Substitutions in a minibinder against a rhodanese-related sulfurtransferase

The starting design was a 68-residue, three-helix minibinder that sat with its first two helices against a rhodanese-related sulfurtransferase from Alphaproteobacteria. The structures and binding effects described here were all computed, not measured, and may be mistaken.

Target sequence: MRTMCILAMGHKMIEDVAPTRTWDELGSRPQAQLVDVRTDAEWMFVGLPDLASVGKQVIPVSWQGLSGQPNPRFLEQLQAAGLTPEHEIHFICRSGARSHSAAMAARMAGFTHVFNVAGGFEGPLDAEGHRGSKAGWKADGLPWRQN

Starting binder sequence: EEVDESELNSEEKRYYRKGKRYFEEGLNTTNEKELKKIILFYKFIAALNPKLKKYAERRVDELKKRLQ

Here is the predicted structure of the unmutated complex.
Amino acid sequence: MRTMCILAMGHKMIEDVAPTRTWDELGSRPQAQLVDVRTDAEWMFVGLPDLASVGKQVIPVSWQGLSGQPNPRFLEQLQAAGLTPEHEIHFICRSGARSHSAAMAARMAGFTHVFNVAGGFEGPLDAEGHRGSKAGWKADGLPWRQN
Amino acid sequence: EEVDESELNSEEKRYYRKGKRYFEEGLNTTNEKELKKIILFYKFIAALNPKLKKYAERRVDELKKRLQ
Repeated sequence: MRTMCILAMGHKMIEDVAPTRTWDELGSRPQAQLVDVRTDAEWMFVGLPDLASVGKQVIPVSWQGLSGQPNPRFLEQLQAAGLTPEHEIHFICRSGARSHSAAMAARMAGFTHVFNVAGGFEGPLDAEGHRGSKAGWKADGLPWRQN
Repeated sequence: EEVDESELNSEEKRYYRKGKRYFEEGLNTTNEKELKKIILFYKFIAALNPKLKKYAERRVDELKKRLQ
């Protein structure tokens, strides 16, 4: 029963997907979208996934502000960006934690096809104190742009 | 502006050093969008590390005077 599946999906763990799988789905599935839930400062000063070669743009909708305060308009902003329950939404943040929370919130609100990008955009620090080499979008060699 | 860089990791050091250059630009720019970007940079710096918070907030306060 699909109605019972919706309630059961609210209890299931959010699926973590490799960045390369997210990339392949963005390129092959018209309803696949990438939502970046980092702060505006992170978009500005760290950079963003670059989806131009697959004909899309990352959708920036912050999960929380720089001080960690929740964005009370998060779900409203997803809808304002044109996202619907038919979209297959991959959420990405710095390393996976915020985007996992964002995916859970979206699923509880009726976005039934949600995924968390494993390792996020930058992943953890390496031994030299740099991000982007151990896990995540950058480590997988996927396109990104910095201002 | 007395930050002990030895207490910063490499990422934090890079952003702190970039901030030194950005402050001079923030004091002199005539472009309001650029000034707002630099203010946002210091808010970002404040979030990186508790050791940078007070330094960065002081810089935000100074630069915000130019918006008034």

The binder's second helix laid Lys37, Leu40, Phe41 and Phe44 against a largely nonpolar target helix running from Asp40 to Val46, while binder Ala47 touched target Leu66. The first helix made polar contacts through Ser10, Glu11 and Arg14, chiefly with the target loop from Glu128 to Arg131. Each mutant was built on the current lead, initially this design, and compared with it.

1. L40R replaced a leucine in the binder's second helix that rested against target Asp40, Ala41, Met44 and Phe45. The L40R mutant was predicted to bind far less avidly than the current lead, and it was dropped. No reliable pose emerged. Although an acid lay nearby, the site was mostly nonpolar, and burying a charged guanidinium group there was probably costly.

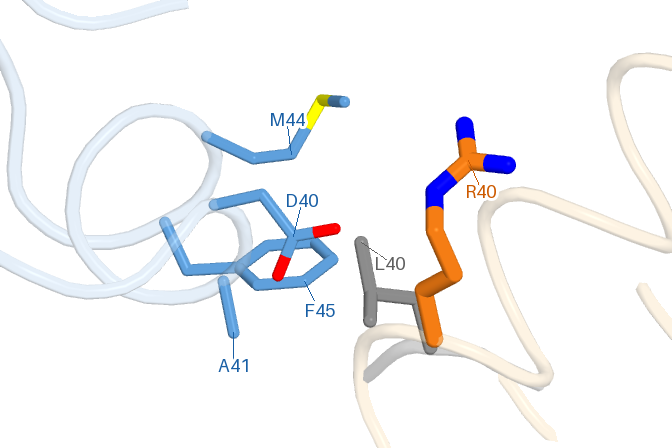
L40R overlaid on the earlier pose, with the old side chain gray, the new one orange and target Asp40, Ala41, Met44 and Phe45 blue. Each close-up shows one of several predicted models, with close polar atoms joined by dashes; the text follows the consensus of the predictions, so the two can differ.

2. E11F changed a first-helix glutamate that formed salt bridges with target Arg94 and Arg131, close to the like charge of target Glu122. Owing to E11F, the modelled complex weakened greatly, and the lead was kept. The mutant could not be placed with confidence. A phenyl ring cannot form salt bridges, and losing them presumably outweighed any relief of repulsion.

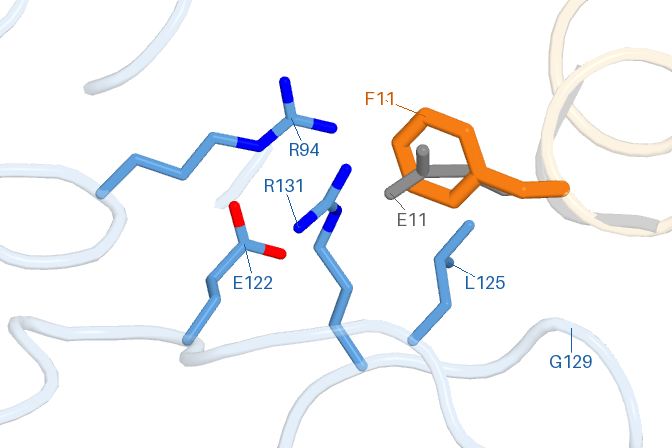
E11F overlaid on the earlier pose, near target Arg94, Glu122 and Arg131.

3. Y22F removed the hydroxyl from a first-helix tyrosine that only grazed target Phe45. With this substitution, recognition of the target was expected to continue essentially unaltered, so it was not adopted. The new phenylalanine made no lasting contact, suggesting that the hydroxyl had contributed little at this edge of the interface.

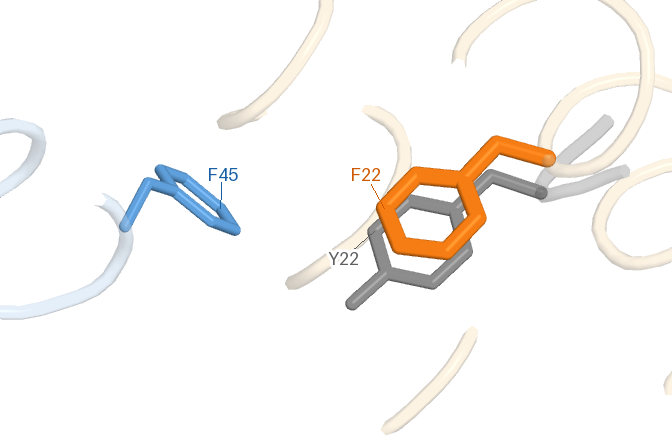
Y22F beside target Phe45.

4. E11I+Y15W+L40M+F41L altered the binder's salt-bridging glutamate, a tyrosine that brushed target Phe45 and Val46, and Leu40 and Phe41, both lying against target Phe45. This mutant was predicted to bind much less avidly and was discarded. Its pose was uncertain. Loss of the acid at position 11 was a plausible cause, given E11F, but the effects could not be separated.

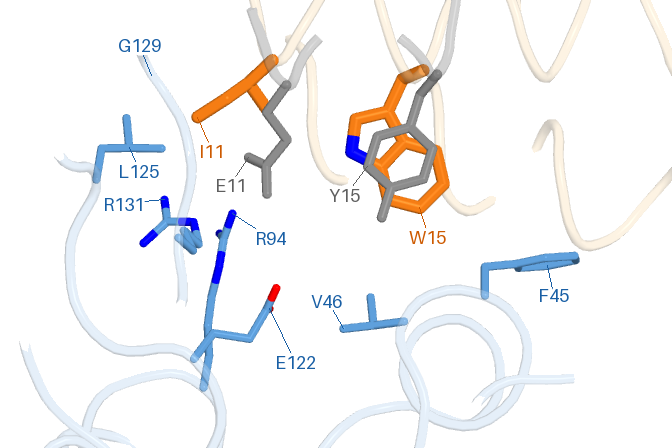
E11I and Y15W overlaid on the earlier pose, near target Phe45, Val46, Arg94 and Arg131.

5. F41L, now alone, exchanged a second-helix ring that touched target Phe45 for a smaller aliphatic side chain. Owing to F41L, the computed complex strengthened, and the mutant became the current lead. Leucine kept the contact, and binder Tyr15 gained a hydrogen bond to the backbone of target Phe45. The smaller residue may have let the binder settle more snugly around the target's ring.

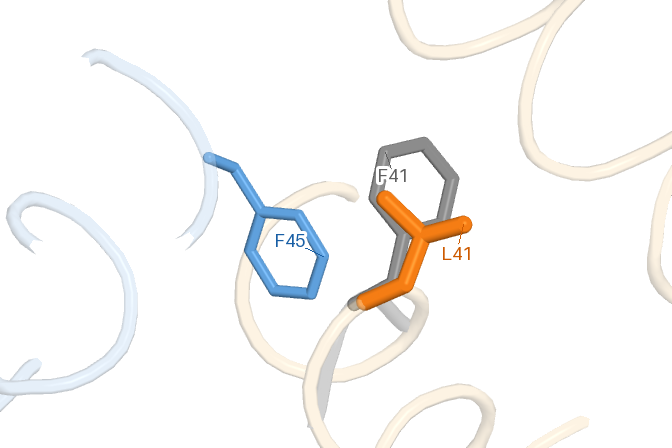
F41L beside target Phe45.

6. Y15F+L40I+F44W+A47T changed the binder's hydrogen-bonding tyrosine along with Leu40 and Phe44, which lay on the target helix, and Ala47, which met target Leu66. With these substitutions, predicted recognition deteriorated sharply, and the lead stood. No dependable pose was found. The missing hydroxyl, the larger indole or the new beta-branched side chains could each have disturbed a close fit.

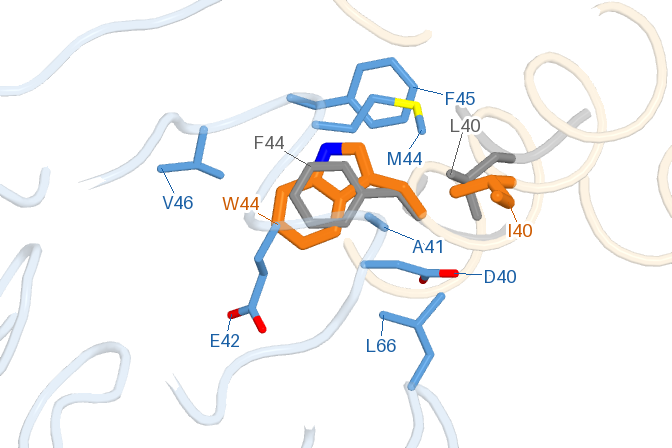
F44W and L40I near target Asp40, Ala41, Met44, Phe45 and Val46.

7. Y22E put an acid in place of a first-helix tyrosine that by now had no persistent target contact. The Y22E mutant was expected to bind much as the current lead did and was not retained. Glutamate made no steady contact either, which probably explained why both ring and charge were tolerated here.

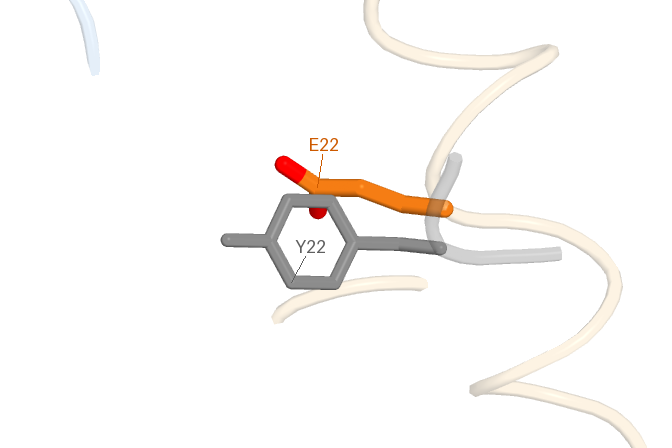
Y22E, with no target residue close enough to be drawn.

8. S10G removed the side chain at the start of the binder's first helix, where serine in the current lead touched and hydrogen-bonded to target His130. Owing to S10G, the modelled complex strengthened, and this mutant took over as lead, carrying F41L with it. Binder Gly10 and Glu11 now hydrogen-bonded to target Gly129, backbone to backbone. Glycine's small size and flexibility probably let the main chains approach more closely.

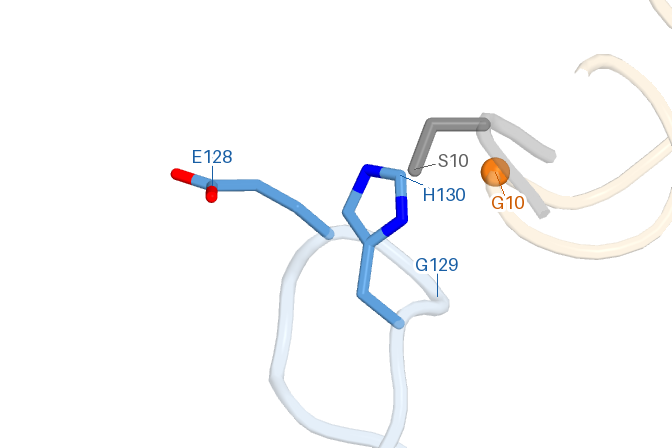
S10G beside target Glu128, Gly129 and His130.

9. K18A+K37I+K43R+F44M replaced binder Lys18 and Lys43, which skimmed target Phe45 and Leu66 respectively, Lys37, which lay on target Met44 and Phe45, and Phe44, which covered target Ala41 and Phe45. Recognition was predicted to deteriorate severely, and the set was rejected. No convincing pose remained. Trading a rigid ring for flexible methionine may have loosened the packing, though the other substitutions could have contributed.

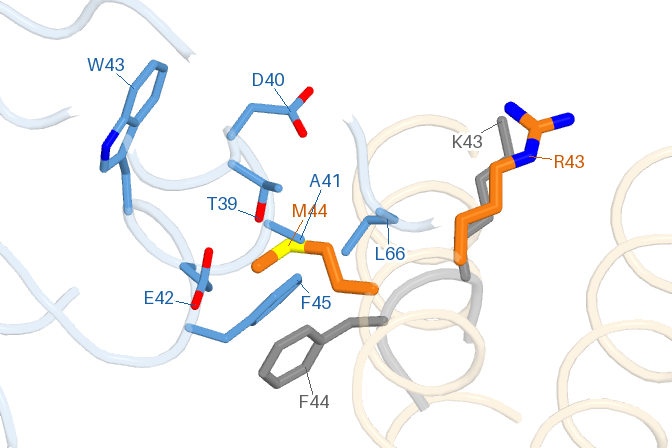
F44M and K43R overlaid on the earlier pose, near target Ala41, Phe45 and Leu66.

10. F44V shrank the second-helix phenylalanine that lay against target Ala41 and Phe45. The F44V mutant was predicted to bind far less avidly, leaving the lead unchanged. It had no well-defined pose. Valine is nonpolar but short and less comfortable in a helix, so greasiness alone seemed insufficient here, and the ring's reach and shape probably mattered.

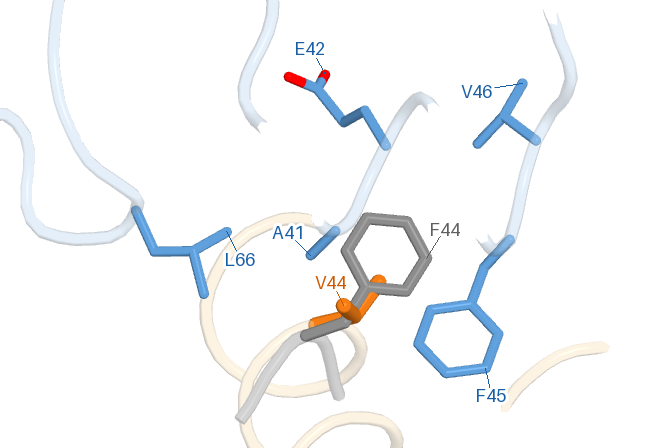
F44V near target Ala41, Glu42, Phe45 and Val46.

11. G10V+K18E+K37Q+L40E altered the glycine bonded to target Gly129, the lysine grazing target Phe45, and Lys37 and Leu40 on the target helix. Owing to these substitutions, the computed complex weakened, and they were set aside. The binder adopted a different pose: its Val10 had no steady partner, Glu18 touched target Met108, Gln37 hydrogen-bonded to target His100 and Ser101, and Glu40 made only glancing contacts. An acid facing target Asp40, or added bulk at position 10, may have disfavored the original site.

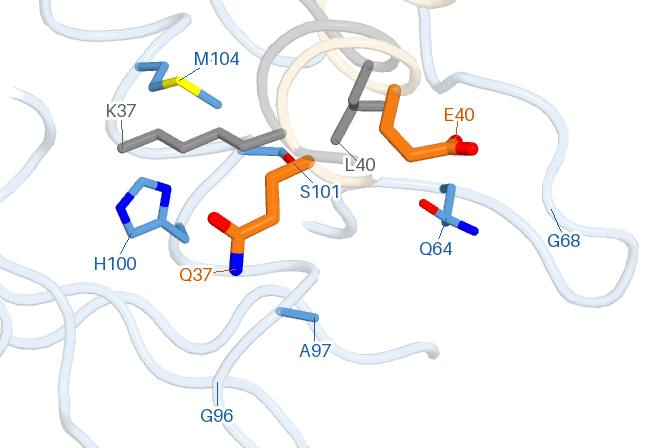
K37Q and L40E, with the old binder overlaid on the new pose, near target Gln64, His100 and Ser101.

12. E11D+R14K+Y22E+E57D shortened the acid paired with target Arg131, replaced the arginine hydrogen-bonded to target His130, and changed two binder residues without steady contacts, in the first and third helices. Predicted recognition improved, and all four were carried forward in the new lead. Asp11 kept the salt bridge and the backbone bond to target Gly129 and also nestled against target Arg131, though it remained near target Glu122. Lys14, Glu22 and Asp57 had no lasting partners. Binder Asn9 shifted from target Gly129 to Leu125, binder Lys18 settled on target Phe45, and binder Tyr15 lost its hydrogen bond. The shorter acid may have suited the close approach to the loop, but no mutant tested it alone.

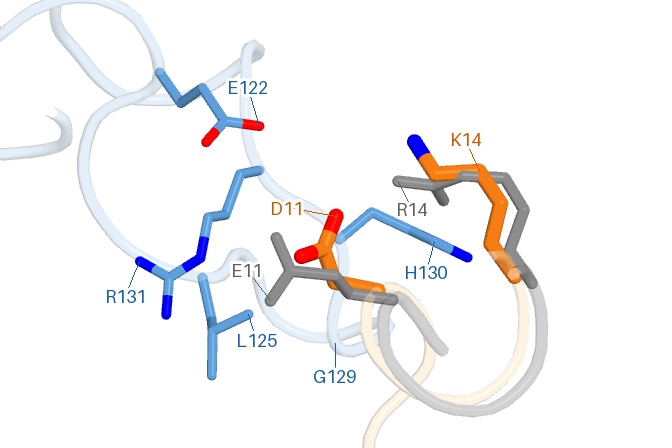
E11D and R14K near target Glu122, Gly129, His130 and Arg131.

13. G10K+D11A+K37Y+F44I changed the binder's glycine and aspartate at the target loop, its lysine on target Met44 and Phe45, and its phenylalanine, which now touched target Ala41, Glu42, Phe45 and Val46. This mutant was expected to bind much less avidly and was not kept. No trustworthy pose was obtained. Losing the acid and the ring together echoed E11F and F44V, so both contact patches had probably suffered.

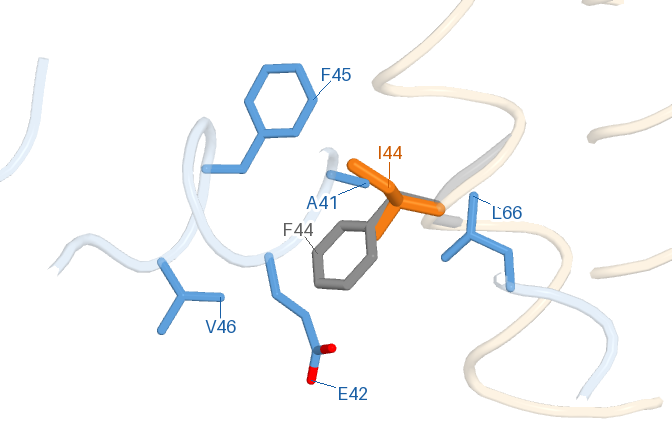
F44I overlaid on the earlier pose, near target Ala41, Glu42, Phe45 and Val46.

14. G10P+K36Q+L41F+F44Y replaced the glycine bonded to target Gly129 and a second-helix lysine with no steady partner, and modified binder Leu41 and Phe44, both against target Phe45. Owing to this combination, the modelled complex weakened drastically, and the lead stayed. The binder's position was unresolved. Proline lacks an amide hydrogen and restricts the backbone, L41F undid an earlier gain, and tyrosine added a polar hydroxyl, so several causes were possible.

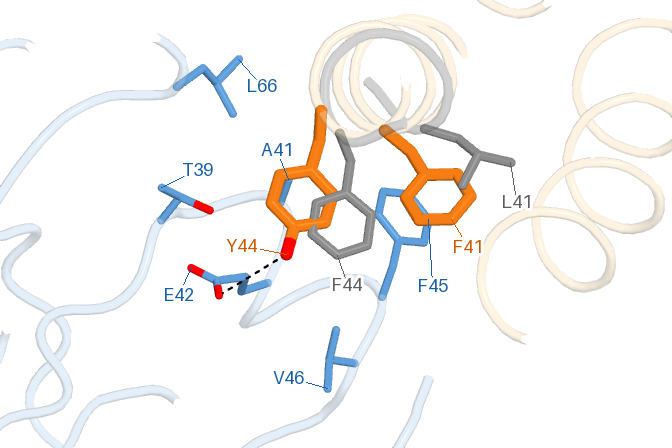
F44Y and L41F near target Ala41, Glu42, Phe45 and Val46.

15. L40Y put an aromatic side chain where the lead's leucine touched target Asp40, Ala41 and Phe45. With L40Y, recognition was predicted to deteriorate greatly, and it was not adopted. Yet tyrosine kept those contacts, hydrogen-bonded to target Asp40 and reached target Met44 and Leu66. Meanwhile binder Lys18 lost target Phe45, and binder Phe44 lost target Glu42. The bulkier ring may have displaced its neighbors, although the contacts did not fully explain so large a decline.

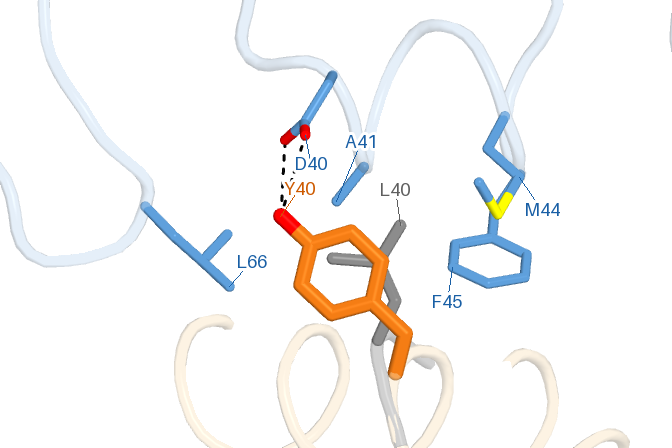
L40Y among target Asp40, Ala41, Met44, Phe45 and Leu66.

16. G10E+K37D+L41I+R66A altered the glycine at the target loop, binder Lys37 and Leu41 on target Phe45, and a third-helix arginine without steady contacts. The mutant was predicted to bind far less avidly and was discarded. It gave no credible pose. Aspartate lacks the long hydrocarbon stem that lysine had laid on the target, and glutamate may have crowded the loop, but neither was tested separately.

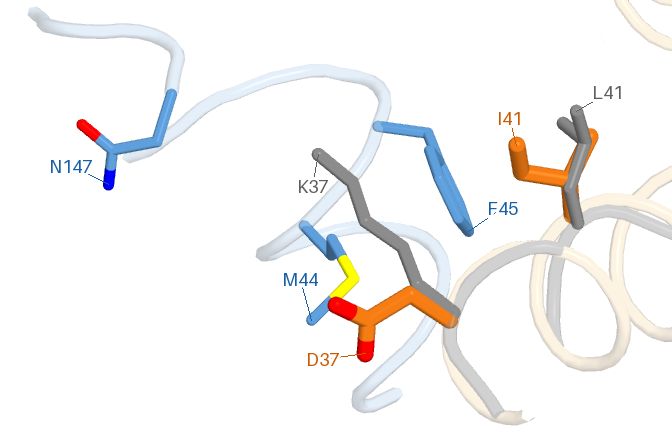
K37D and L41I overlaid on the earlier pose, near target Met44, Phe45 and Asn147.

17. R58K swapped one basic residue for another in the binder's third helix, where arginine had no persistent target contact. After R58K, the computed complex stayed about as stable as before, and the lead was retained. Lysine likewise found no partner, and conserving the charge away from the interface presumably changed little.

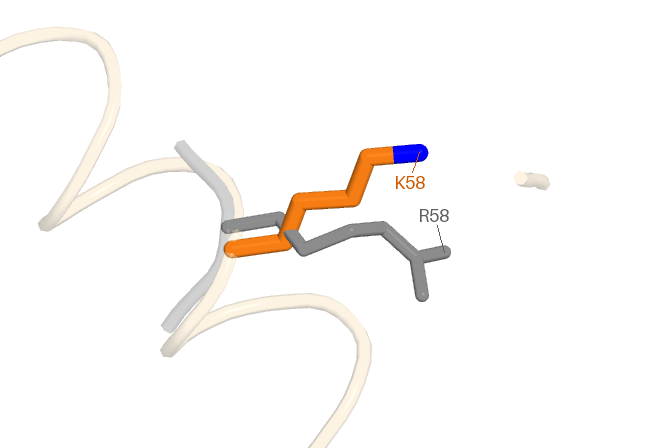
R58K, with no target residue close enough to be drawn.

18. D11W+Y15H+L40F+L41Q replaced the aspartate paired with target Arg131 and three binder residues that lay against target Phe45. Predicted recognition deteriorated steeply, and the lead was unchanged. The mutant had no reliable pose. Aromatic residues at positions 11 and 40 recalled E11F and L40Y, and glutamine made a nonpolar contact polar, so the harm may have been shared.

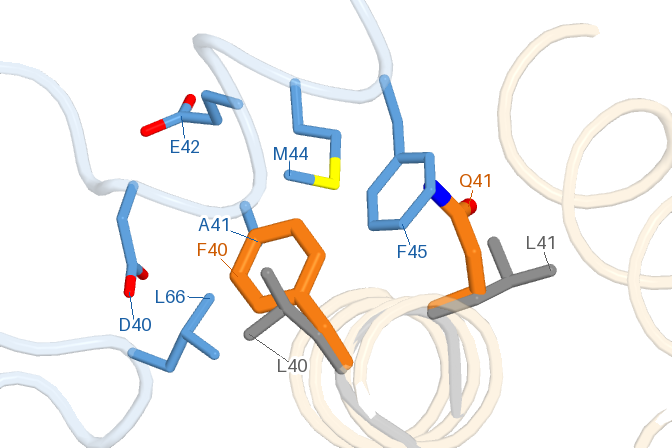
L40F and L41Q overlaid on the earlier pose, near target Asp40, Ala41, Met44 and Phe45.

The best design overall was mutant 12, which carried S10G+E11D+R14K+Y22E+F41L+E57D relative to the start. It was predicted to bind far better than the starting design, with a confidently modelled interface.

Final binder sequence: EEVDESELNGDEKKYYRKGKREFEEGLNTTNEKELKKIILLYKFIAALNPKLKKYADRRVDELKKRLQ

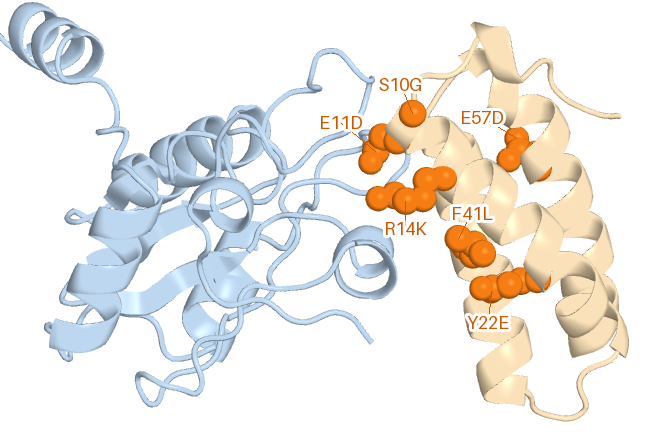
The final complex, with the target pale blue, the binder pale orange and side chains that differ from the start as orange spheres.

For this target, the predictions favored a closely fitted nonpolar face around target Phe45: leucine at binder position 40, leucine in preference to phenylalanine at 41, and phenylalanine at 44. Binder Tyr15, Lys18 and Lys37 lined that patch and Ala47 met target Leu66, though none was varied alone. At the target loop, the predictions favored glycine at binder position 10, for backbone pairing with target Gly129, and an acid at 11 facing target Arg131, with aspartate in the best design. Binder positions 22 and 58 tolerated the substitutions tried. The changes to avoid, on this computed evidence, were a charge or a bulky ring at 40, a short branched side chain at 44, and a nonpolar residue in place of the acid at 11.